Lipoate--protein ligase from Treponema sp. J25 belongs to a family of enzymes that attach the cofactor lipoate to other proteins. The target sequence, which may be a single domain of the enzyme, is: MFMIFSFVGKKENTKLIRGTVELTLDGCIKHIQIRGDFFIYPEDALEYIEKSLEGSSLSDVARRFSWALEECGAEALGINGEALQIILQEAFHSQDKPAKEGR

The site is a largely helical surface where exposed aromatic side chains lie among acidic and basic ones. The binder is a nanobody, which meets this surface with its complementarity-determining loops (CDRs) and starts as: QVQLVESGGGLVQAGASLRLSCAASGSLSGYTIVAMGWYRQAPGKQRELVAAINIPLNYLNYADSVKGRFTISRDRAKNMVYLQMNSLKPEDTAVYYCNFKLRGEDIRIDSWGQGTQVTVSS

Residues are numbered sequentially along each chain, not by an antibody convention. The binder's CDR2 lies against target Asp44, Tyr48, Glu71 and Cys72, while CDR3 follows the target helix from Arg63 to Glu71. All structures and binding outcomes here are computed predictions, and none comes from an assay. Each design makes one or more replacements in the best binder so far, called the template, and is compared with it.

## Design 1: position 107

The first design puts tryptophan in place of Ile107, a binder CDR3 residue that only grazes target Trp67. Against the template, this variant loses on predicted affinity and is set aside. It has no reliable bound structure, so its contacts are unknown. The large indole ring may be hard to accommodate at the edge of the interface.

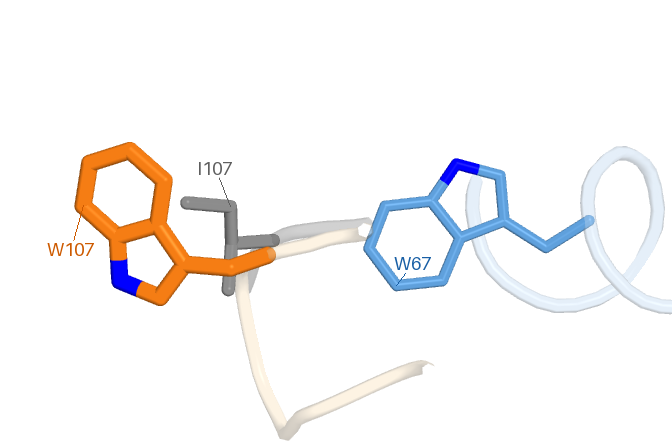
Tryptophan in place of binder Ile107 near target Trp67, with the old side chain gray, the new one orange and the target residue blue. The close-ups each come from a single predicted structure, whose polar contacts are dashed; a bond that most other predictions lack is treated as absent in the text.

## Design 2: positions 54, 103 and 106

The binder receives glutamine in place of Asn54, tryptophan in place of Arg103 and proline in place of Asp106. Asn54, in CDR2, hydrogen-bonds to the backbone of target Glu71. In CDR3, Arg103 hydrogen-bonds to target Tyr48, lies against Trp67 and forms a salt bridge with Glu71, while Asp106 pairs with target Arg63.

Predicted affinity is far lower than that of the template, which is kept. No dependable complex emerges. Several polar interactions are disturbed at once, and this design cannot separate their effects.

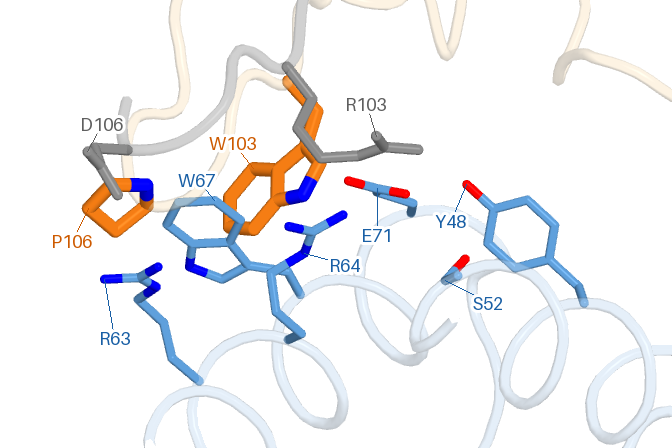
Tryptophan and proline in place of binder Arg103 and Asp106, overlaid on the template's pose near target Tyr48, Arg63, Trp67 and Glu71.

## Design 3: positions 56, 103 and 108

Here the binder has phenylalanine in place of Pro56, glutamine in place of Arg103 and methionine in place of Arg108. Pro56 of CDR2 nestles against target Tyr48, Glu71 and Cys72. Both CDR3 arginines rest on target Trp67, with Arg103 bridging to Glu71 and Arg108 to Glu70.

The consequence is that modelled binding worsens greatly, and the template stands. The variant cannot be placed with confidence. Losing both salt bridges is a plausible cause, as is crowding by the phenyl ring.

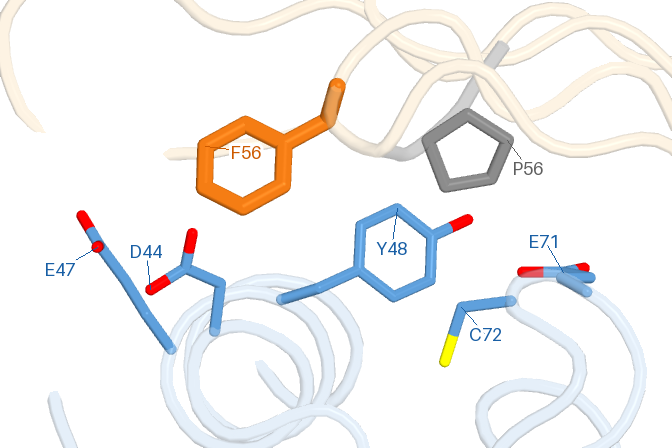
Phenylalanine in place of binder Pro56, with target Asp44, Tyr48, Glu71 and Cys72.

## Design 4: position 108

Aspartate in place of binder Arg108 reverses the charge that pairs with target Glu70 and shortens the side chain lying on Trp67. This variant loses heavily to the template on predicted affinity and is dropped. Without a trustworthy bound model the reason must be inferred: aspartate probably repels Glu70 and is too short to cover the tryptophan ring.

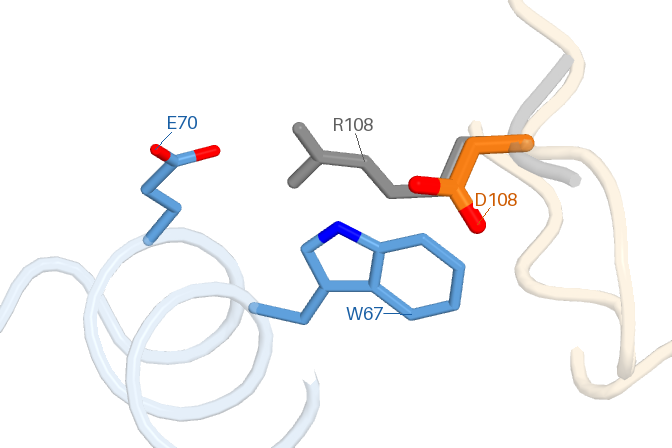
Aspartate in place of binder Arg108, overlaid on the template's pose beside target Trp67 and Glu70.

## Design 5: position 54

Glutamine in place of binder Asn54 now appears alone, lengthening the side chain that hydrogen-bonds to the backbone of target Glu71. Computed affinity is far lower, so the template keeps asparagine. No clear binding mode is found. Because glutamine offers the same amide on a chain one carbon longer, the result suggests that there is little room for extra length here.

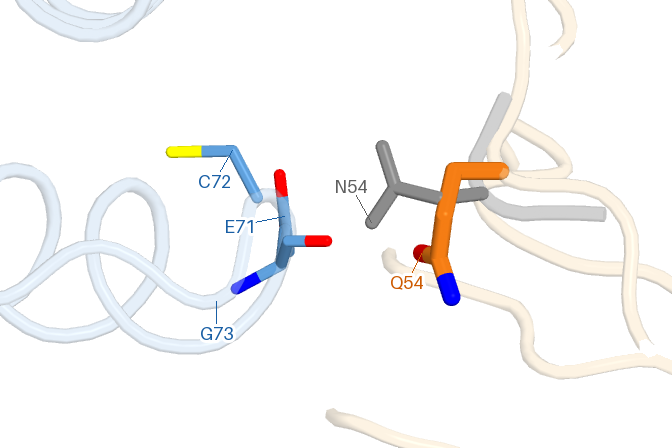
Glutamine in place of binder Asn54, overlaid on the template's pose near target Glu71, Cys72 and Gly73.

## Design 6: positions 56, 106 and 108

This binder carries alanine in place of Pro56, serine in place of Asp106 and glutamate in place of Arg108. The proline touches target Tyr48, Glu71 and Cys72, and the other two form salt bridges with target Arg63 and Glu70, respectively.

Predicted binding worsens sharply, and none of the three is kept. The bound arrangement is uncertain. An acid at position 108 may be explanation enough, as in Design 4, although the other replacements could contribute.

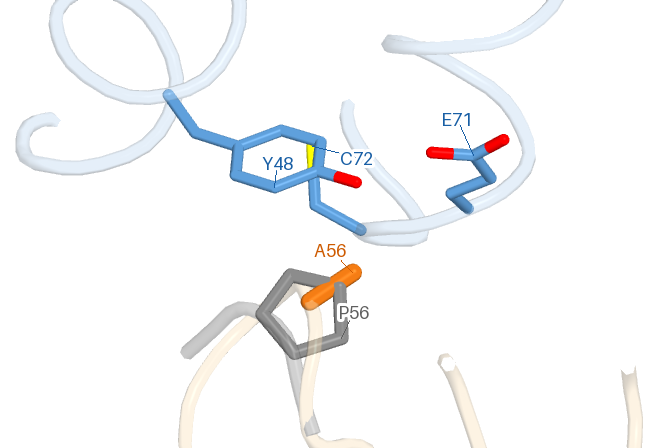
Alanine in place of binder Pro56, overlaid on the template's pose against target Tyr48, Glu71 and Cys72.

## Design 7: positions 56, 103 and 104

The binder's replacements are glutamate in place of Pro56, threonine in place of Arg103 and serine in place of Gly104. Pro56 and Arg103 both contact target Tyr48 and Glu71, whereas Gly104 of CDR3 just brushes Trp67.

Against the template, the variant loses by a wide margin on expected affinity and is discarded. It yields no convincing complex. Adding an acid and removing a base near target Glu71 may turn attraction into repulsion.

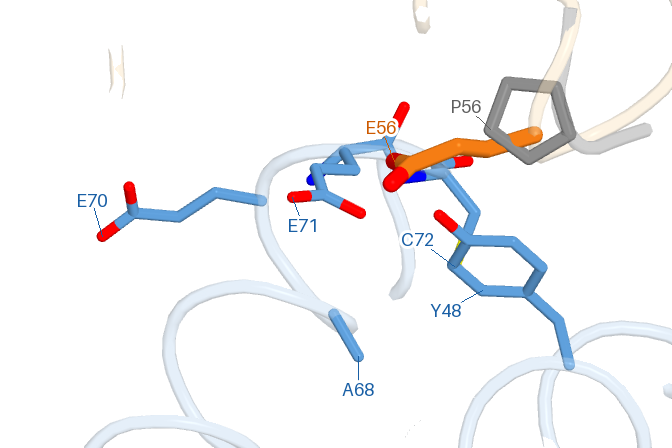
Glutamate in place of binder Pro56, overlaid on the template's pose near target Tyr48, Glu70, Glu71 and Cys72.

## Design 8: position 106

Tryptophan in place of binder Asp106 exchanges the salt-bridge partner of target Arg63 for a large aromatic group. Predicted affinity is far lower, and the template is unchanged. With no reliable placement of the binder, contacts cannot show whether the lost charge or the indole's bulk and shape are responsible.

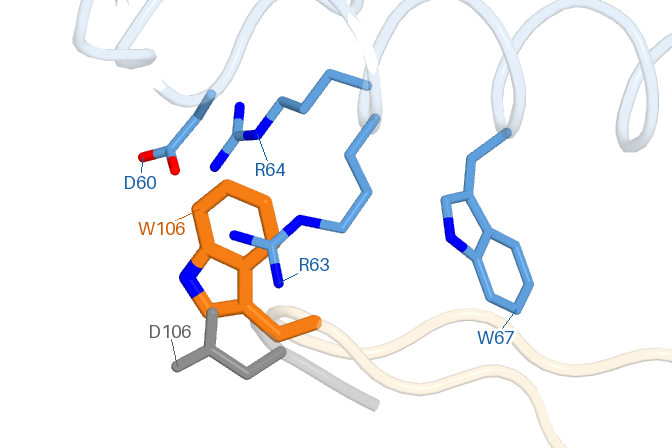
Tryptophan in place of binder Asp106, with target Asp60, Arg63, Arg64 and Trp67.

## Design 9: positions 56, 57 and 107

The binder takes aspartate in place of Pro56, phenylalanine in place of Leu57 and lysine in place of Ile107. The two CDR2 residues share target Cys72, with Pro56 also touching Tyr48 and Glu71, and Leu57 touching Asp44. Ile107 skims target Trp67.

Together they make modelled binding much worse, so the template remains. The variant's position on the target is unresolved. Aspartate close to target Glu71 is a reasonable suspect, but its effect is not isolated.

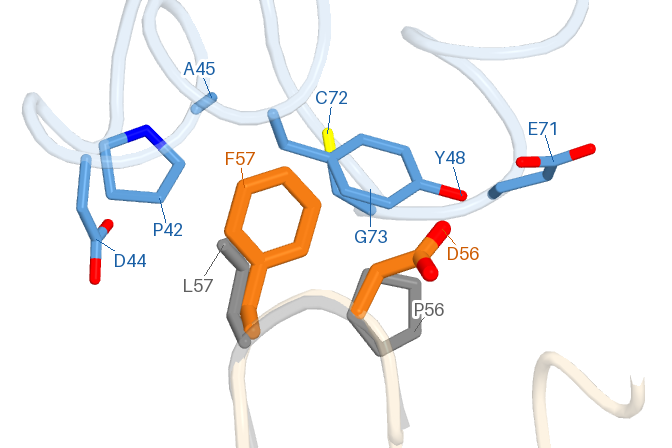
Aspartate and phenylalanine in place of binder Pro56 and Leu57, overlaid on the template's pose near target Asp44, Tyr48, Glu71 and Cys72.

## Design 10: position 59

This design has arginine in place of Tyr59, a binder CDR2 residue with no consistent target contact. Against the template, it wins on predicted affinity and becomes the new template.

Arg59 lies against target Pro42 and forms a salt bridge with Asp44. Its long, flexible chain apparently delivers a positive charge to an acid that tyrosine leaves unpaired, extending the interface without giving up an existing contact.

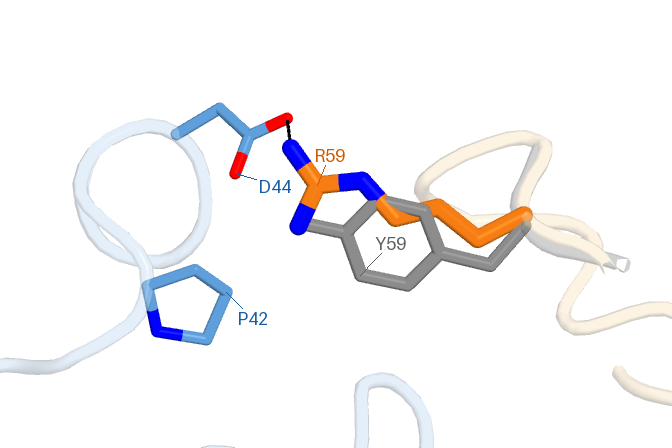
Arginine in place of binder Tyr59, with target Pro42 and Asp44.

## Design 11: positions 103, 107 and 108

The binder's CDR3 receives isoleucine in place of both Arg103 and Arg108, and threonine in place of Ile107. The arginines lie on target Trp67 and pair with Glu71 and Glu70, and Arg103 also hydrogen-bonds to Tyr48. Ile107 meets Trp67 only lightly.

Computed affinity is far lower than the template's, and the design is abandoned. No credible bound structure results. Isoleucine is hydrophobic enough for an aromatic neighbour, but probably cannot make up for arginine's reach and charge.

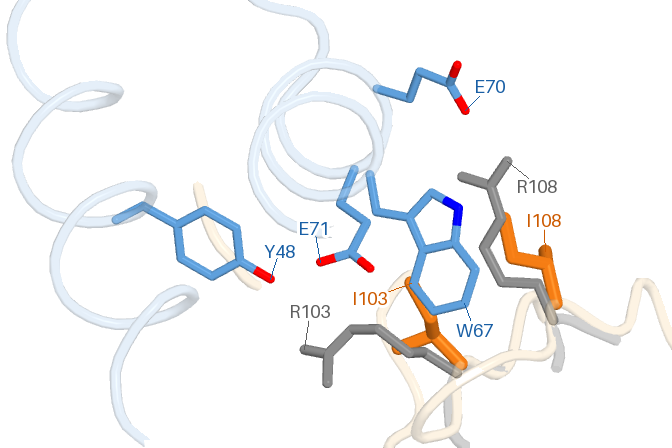
Isoleucine in place of binder Arg103 and Arg108, overlaid on the template's pose near target Tyr48, Trp67, Glu70 and Glu71.

## Design 12: position 106

Tyrosine in place of binder Asp106 removes the carboxylate paired with target Arg63. Predicted binding improves, and Tyr106 joins Arg59 in the template.

The tyrosine rests against target Arg63, and binder Arg103 gains contact with target Arg64. An aromatic ring can interact favorably with arginine, which may compensate for the salt bridge. The contrast with tryptophan suggests that ring size or shape matters, although Design 8 uses an earlier template.

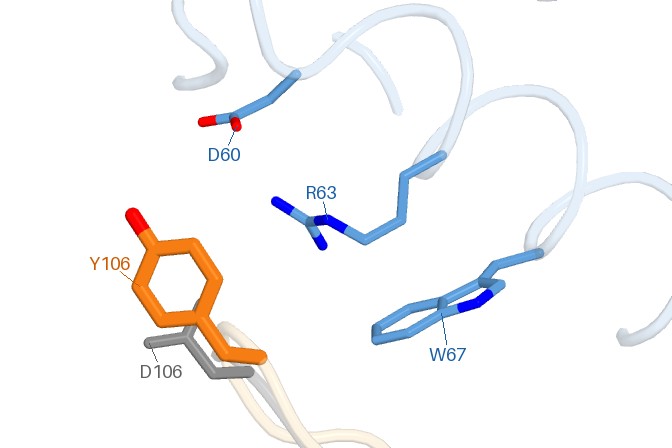
Tyrosine in place of binder Asp106, with target Asp60, Arg63 and Trp67.

## Design 13: position 108

The single replacement is proline in place of binder Arg108, which contacts target Trp67 and Glu70. The variant loses heavily on modelled affinity, and the template retains arginine. Its bound geometry is undetermined. Proline may distort CDR3, but it shares a simpler shortcoming with aspartate: neither offers a long, positively charged side chain.

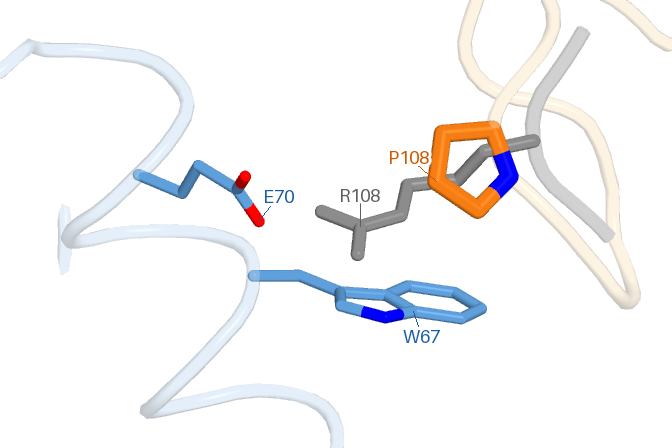
Proline in place of binder Arg108, with target Trp67 and Glu70.

## Design 14: positions 103, 104 and 108

This binder has lysine in place of Arg103, glutamine in place of Gly104 and serine in place of Arg108. On the target, Arg103 contacts Tyr48, Arg64, Trp67 and Glu71, Gly104 grazes Trp67, and Arg108 engages Trp67 and Glu70.

Expected affinity is far lower, leaving the template as it is. No well-defined complex is obtained. Keeping a positive charge at 103 does not suffice in this combination, but lysine cannot be judged separately, since losing Arg108 could account for the drop.

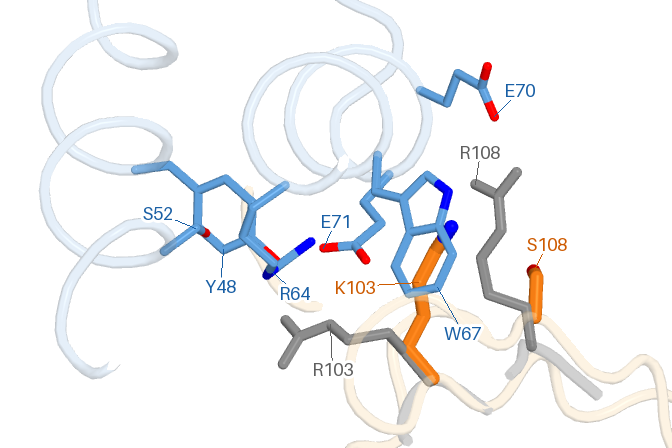
Lysine and serine in place of binder Arg103 and Arg108, overlaid on the template's pose near target Tyr48, Trp67, Glu70 and Glu71.

## Design 15: positions 56, 59 and 106

The binder receives alanine in place of both Pro56 and Arg59, and histidine in place of Tyr106. In the template, Pro56 touches target Tyr48, Glu71 and Cys72, Arg59 touches target Pro42, and Tyr106 touches target Arg63.

As a result, predicted binding worsens greatly, and all three are rejected. The variant has no dependable placement. Smaller side chains at three separate points probably thin the packing, though the share of each is unknown.

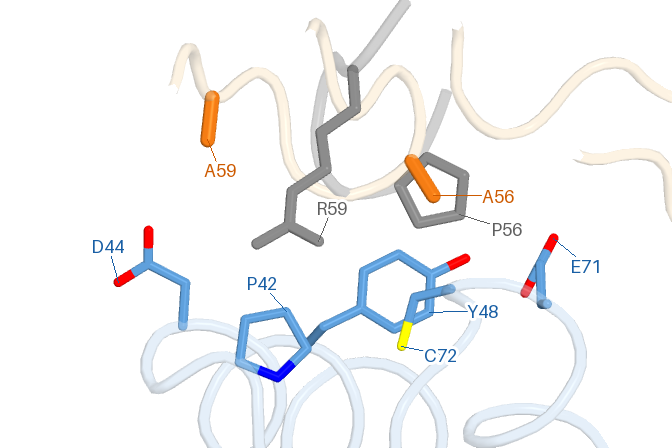
Alanine in place of binder Pro56 and Arg59, with target Pro42, Asp44, Tyr48, Glu71 and Cys72.

## Design 16: position 54

Valine in place of binder Asn54 removes an amide that hydrogen-bonds to the backbone of target Glu71, from a residue that now also touches Cys72. Against the template, the variant loses on predicted affinity and is not kept.

Valine preserves the Cys72 contact but lacks the hydrogen bond. Elsewhere, binder Leu57 gains contact with target Ala45, and binder Arg103 loses its packing against target Arg64. Taken with the glutamine result, this suggests that the position needs both compact size and a hydrogen-bond donor.

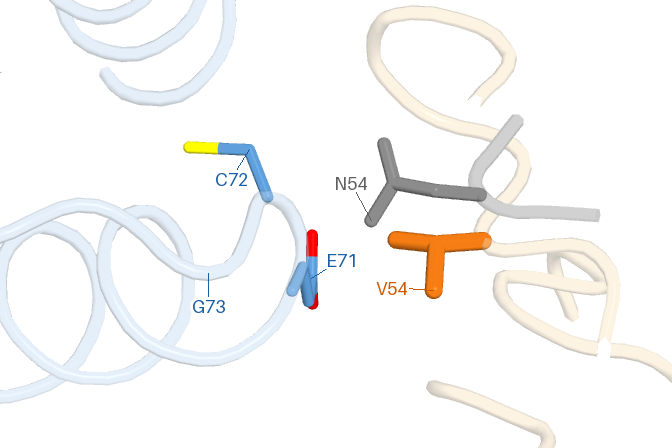
Valine in place of binder Asn54, with target Glu71, Cys72 and Gly73.

## Design 17: positions 35, 104 and 105

The binder has serine in place of both Ala35 and Gly104, and tyrosine in place of Glu105. Ala35 of CDR1 makes no consistent target contact, and Gly104 brushes target Trp67. Glu105 of CDR3 hydrogen-bonds through its backbone to target Arg63, while its carboxylate sits near the like charge of target Asp60.

Modelled binding improves, and all three replacements are kept. Tyr105 retains the backbone bond, lies against target Ser56, Asp60 and Arg64, and hydrogen-bonds to Asp60 and the backbone of target Ser57. The binder's new serines add no contacts. Binder Arg103 no longer rests on target Arg64 or Trp67, nor binder Tyr106 on target Arg63. Exchanging repulsion for packing and hydrogen bonds is a plausible reason for the gain, but no design separates the tyrosine from the serines.

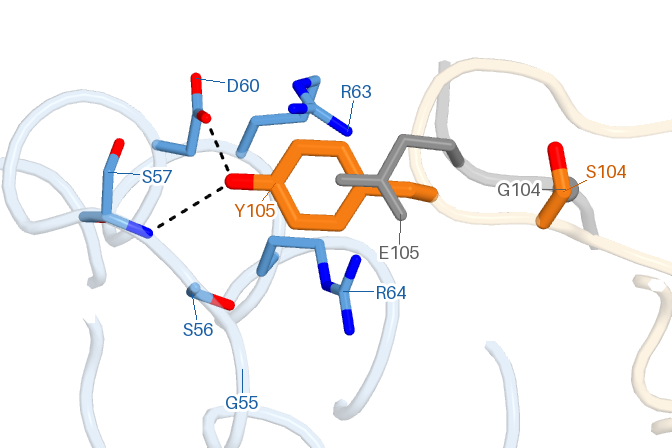
Tyrosine and serine in place of binder Glu105 and Gly104, with target Ser56, Ser57, Asp60, Arg63 and Arg64.

## What the target wants from a binder

Design 17 is the best overall, with predicted binding far better than that of the starting nanobody. It carries Ser35, Arg59, Ser104, Tyr105 and Tyr106, and its sequence is: QVQLVESGGGLVQAGASLRLSCAASGSLSGYTIVSMGWYRQAPGKQRELVAAINIPLNRLNYADSVKGRFTISRDRAKNMVYLQMNSLKPEDTAVYYCNFKLRSYYIRIDSWGQGTQVTVSS

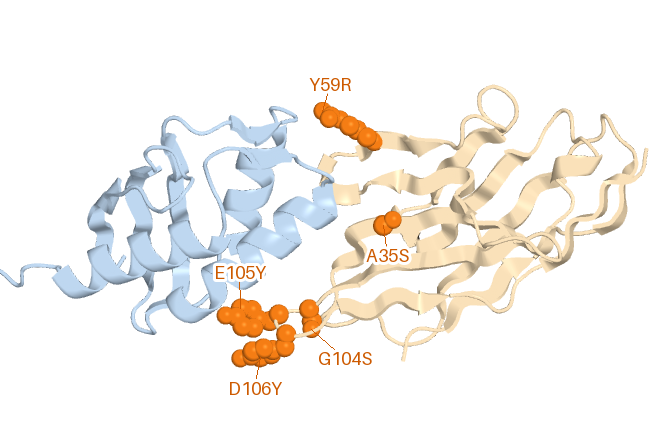
The whole final complex, with the target pale blue, the binder pale orange and the side chains that differ from the start as orange spheres.

The predictions favor a binder that meets the target's acids with long, positive side chains: Arg59 for Asp44, Arg103 for Glu71 and Arg108 for Glu70, the last also covering Trp67. Single replacements support Arg59 and Arg108, whereas the case for Arg103 rests on its contacts and on combined changes.

Around target Cys72, they favor the compact amide of binder Asn54. Nearby, binder Val34, Pro56 and Leu57 supply nonpolar packing, although none is tested alone. Toward target Asp60 and Arg63, they favor tyrosine over aspartate at binder position 106 and, alongside the two serines, over glutamate at 105. Of the two tyrosines, Tyr105 holds the contacts in the final model.

The predictions argue against acid or proline at 108, a longer or nonpolar residue at 54, tryptophan at 106 or 107, and combinations that remove Pro56 or Arg103. They favor preserving the central contacts around target Trp67, Glu70 and Glu71 while adding complementary side chains on either flank.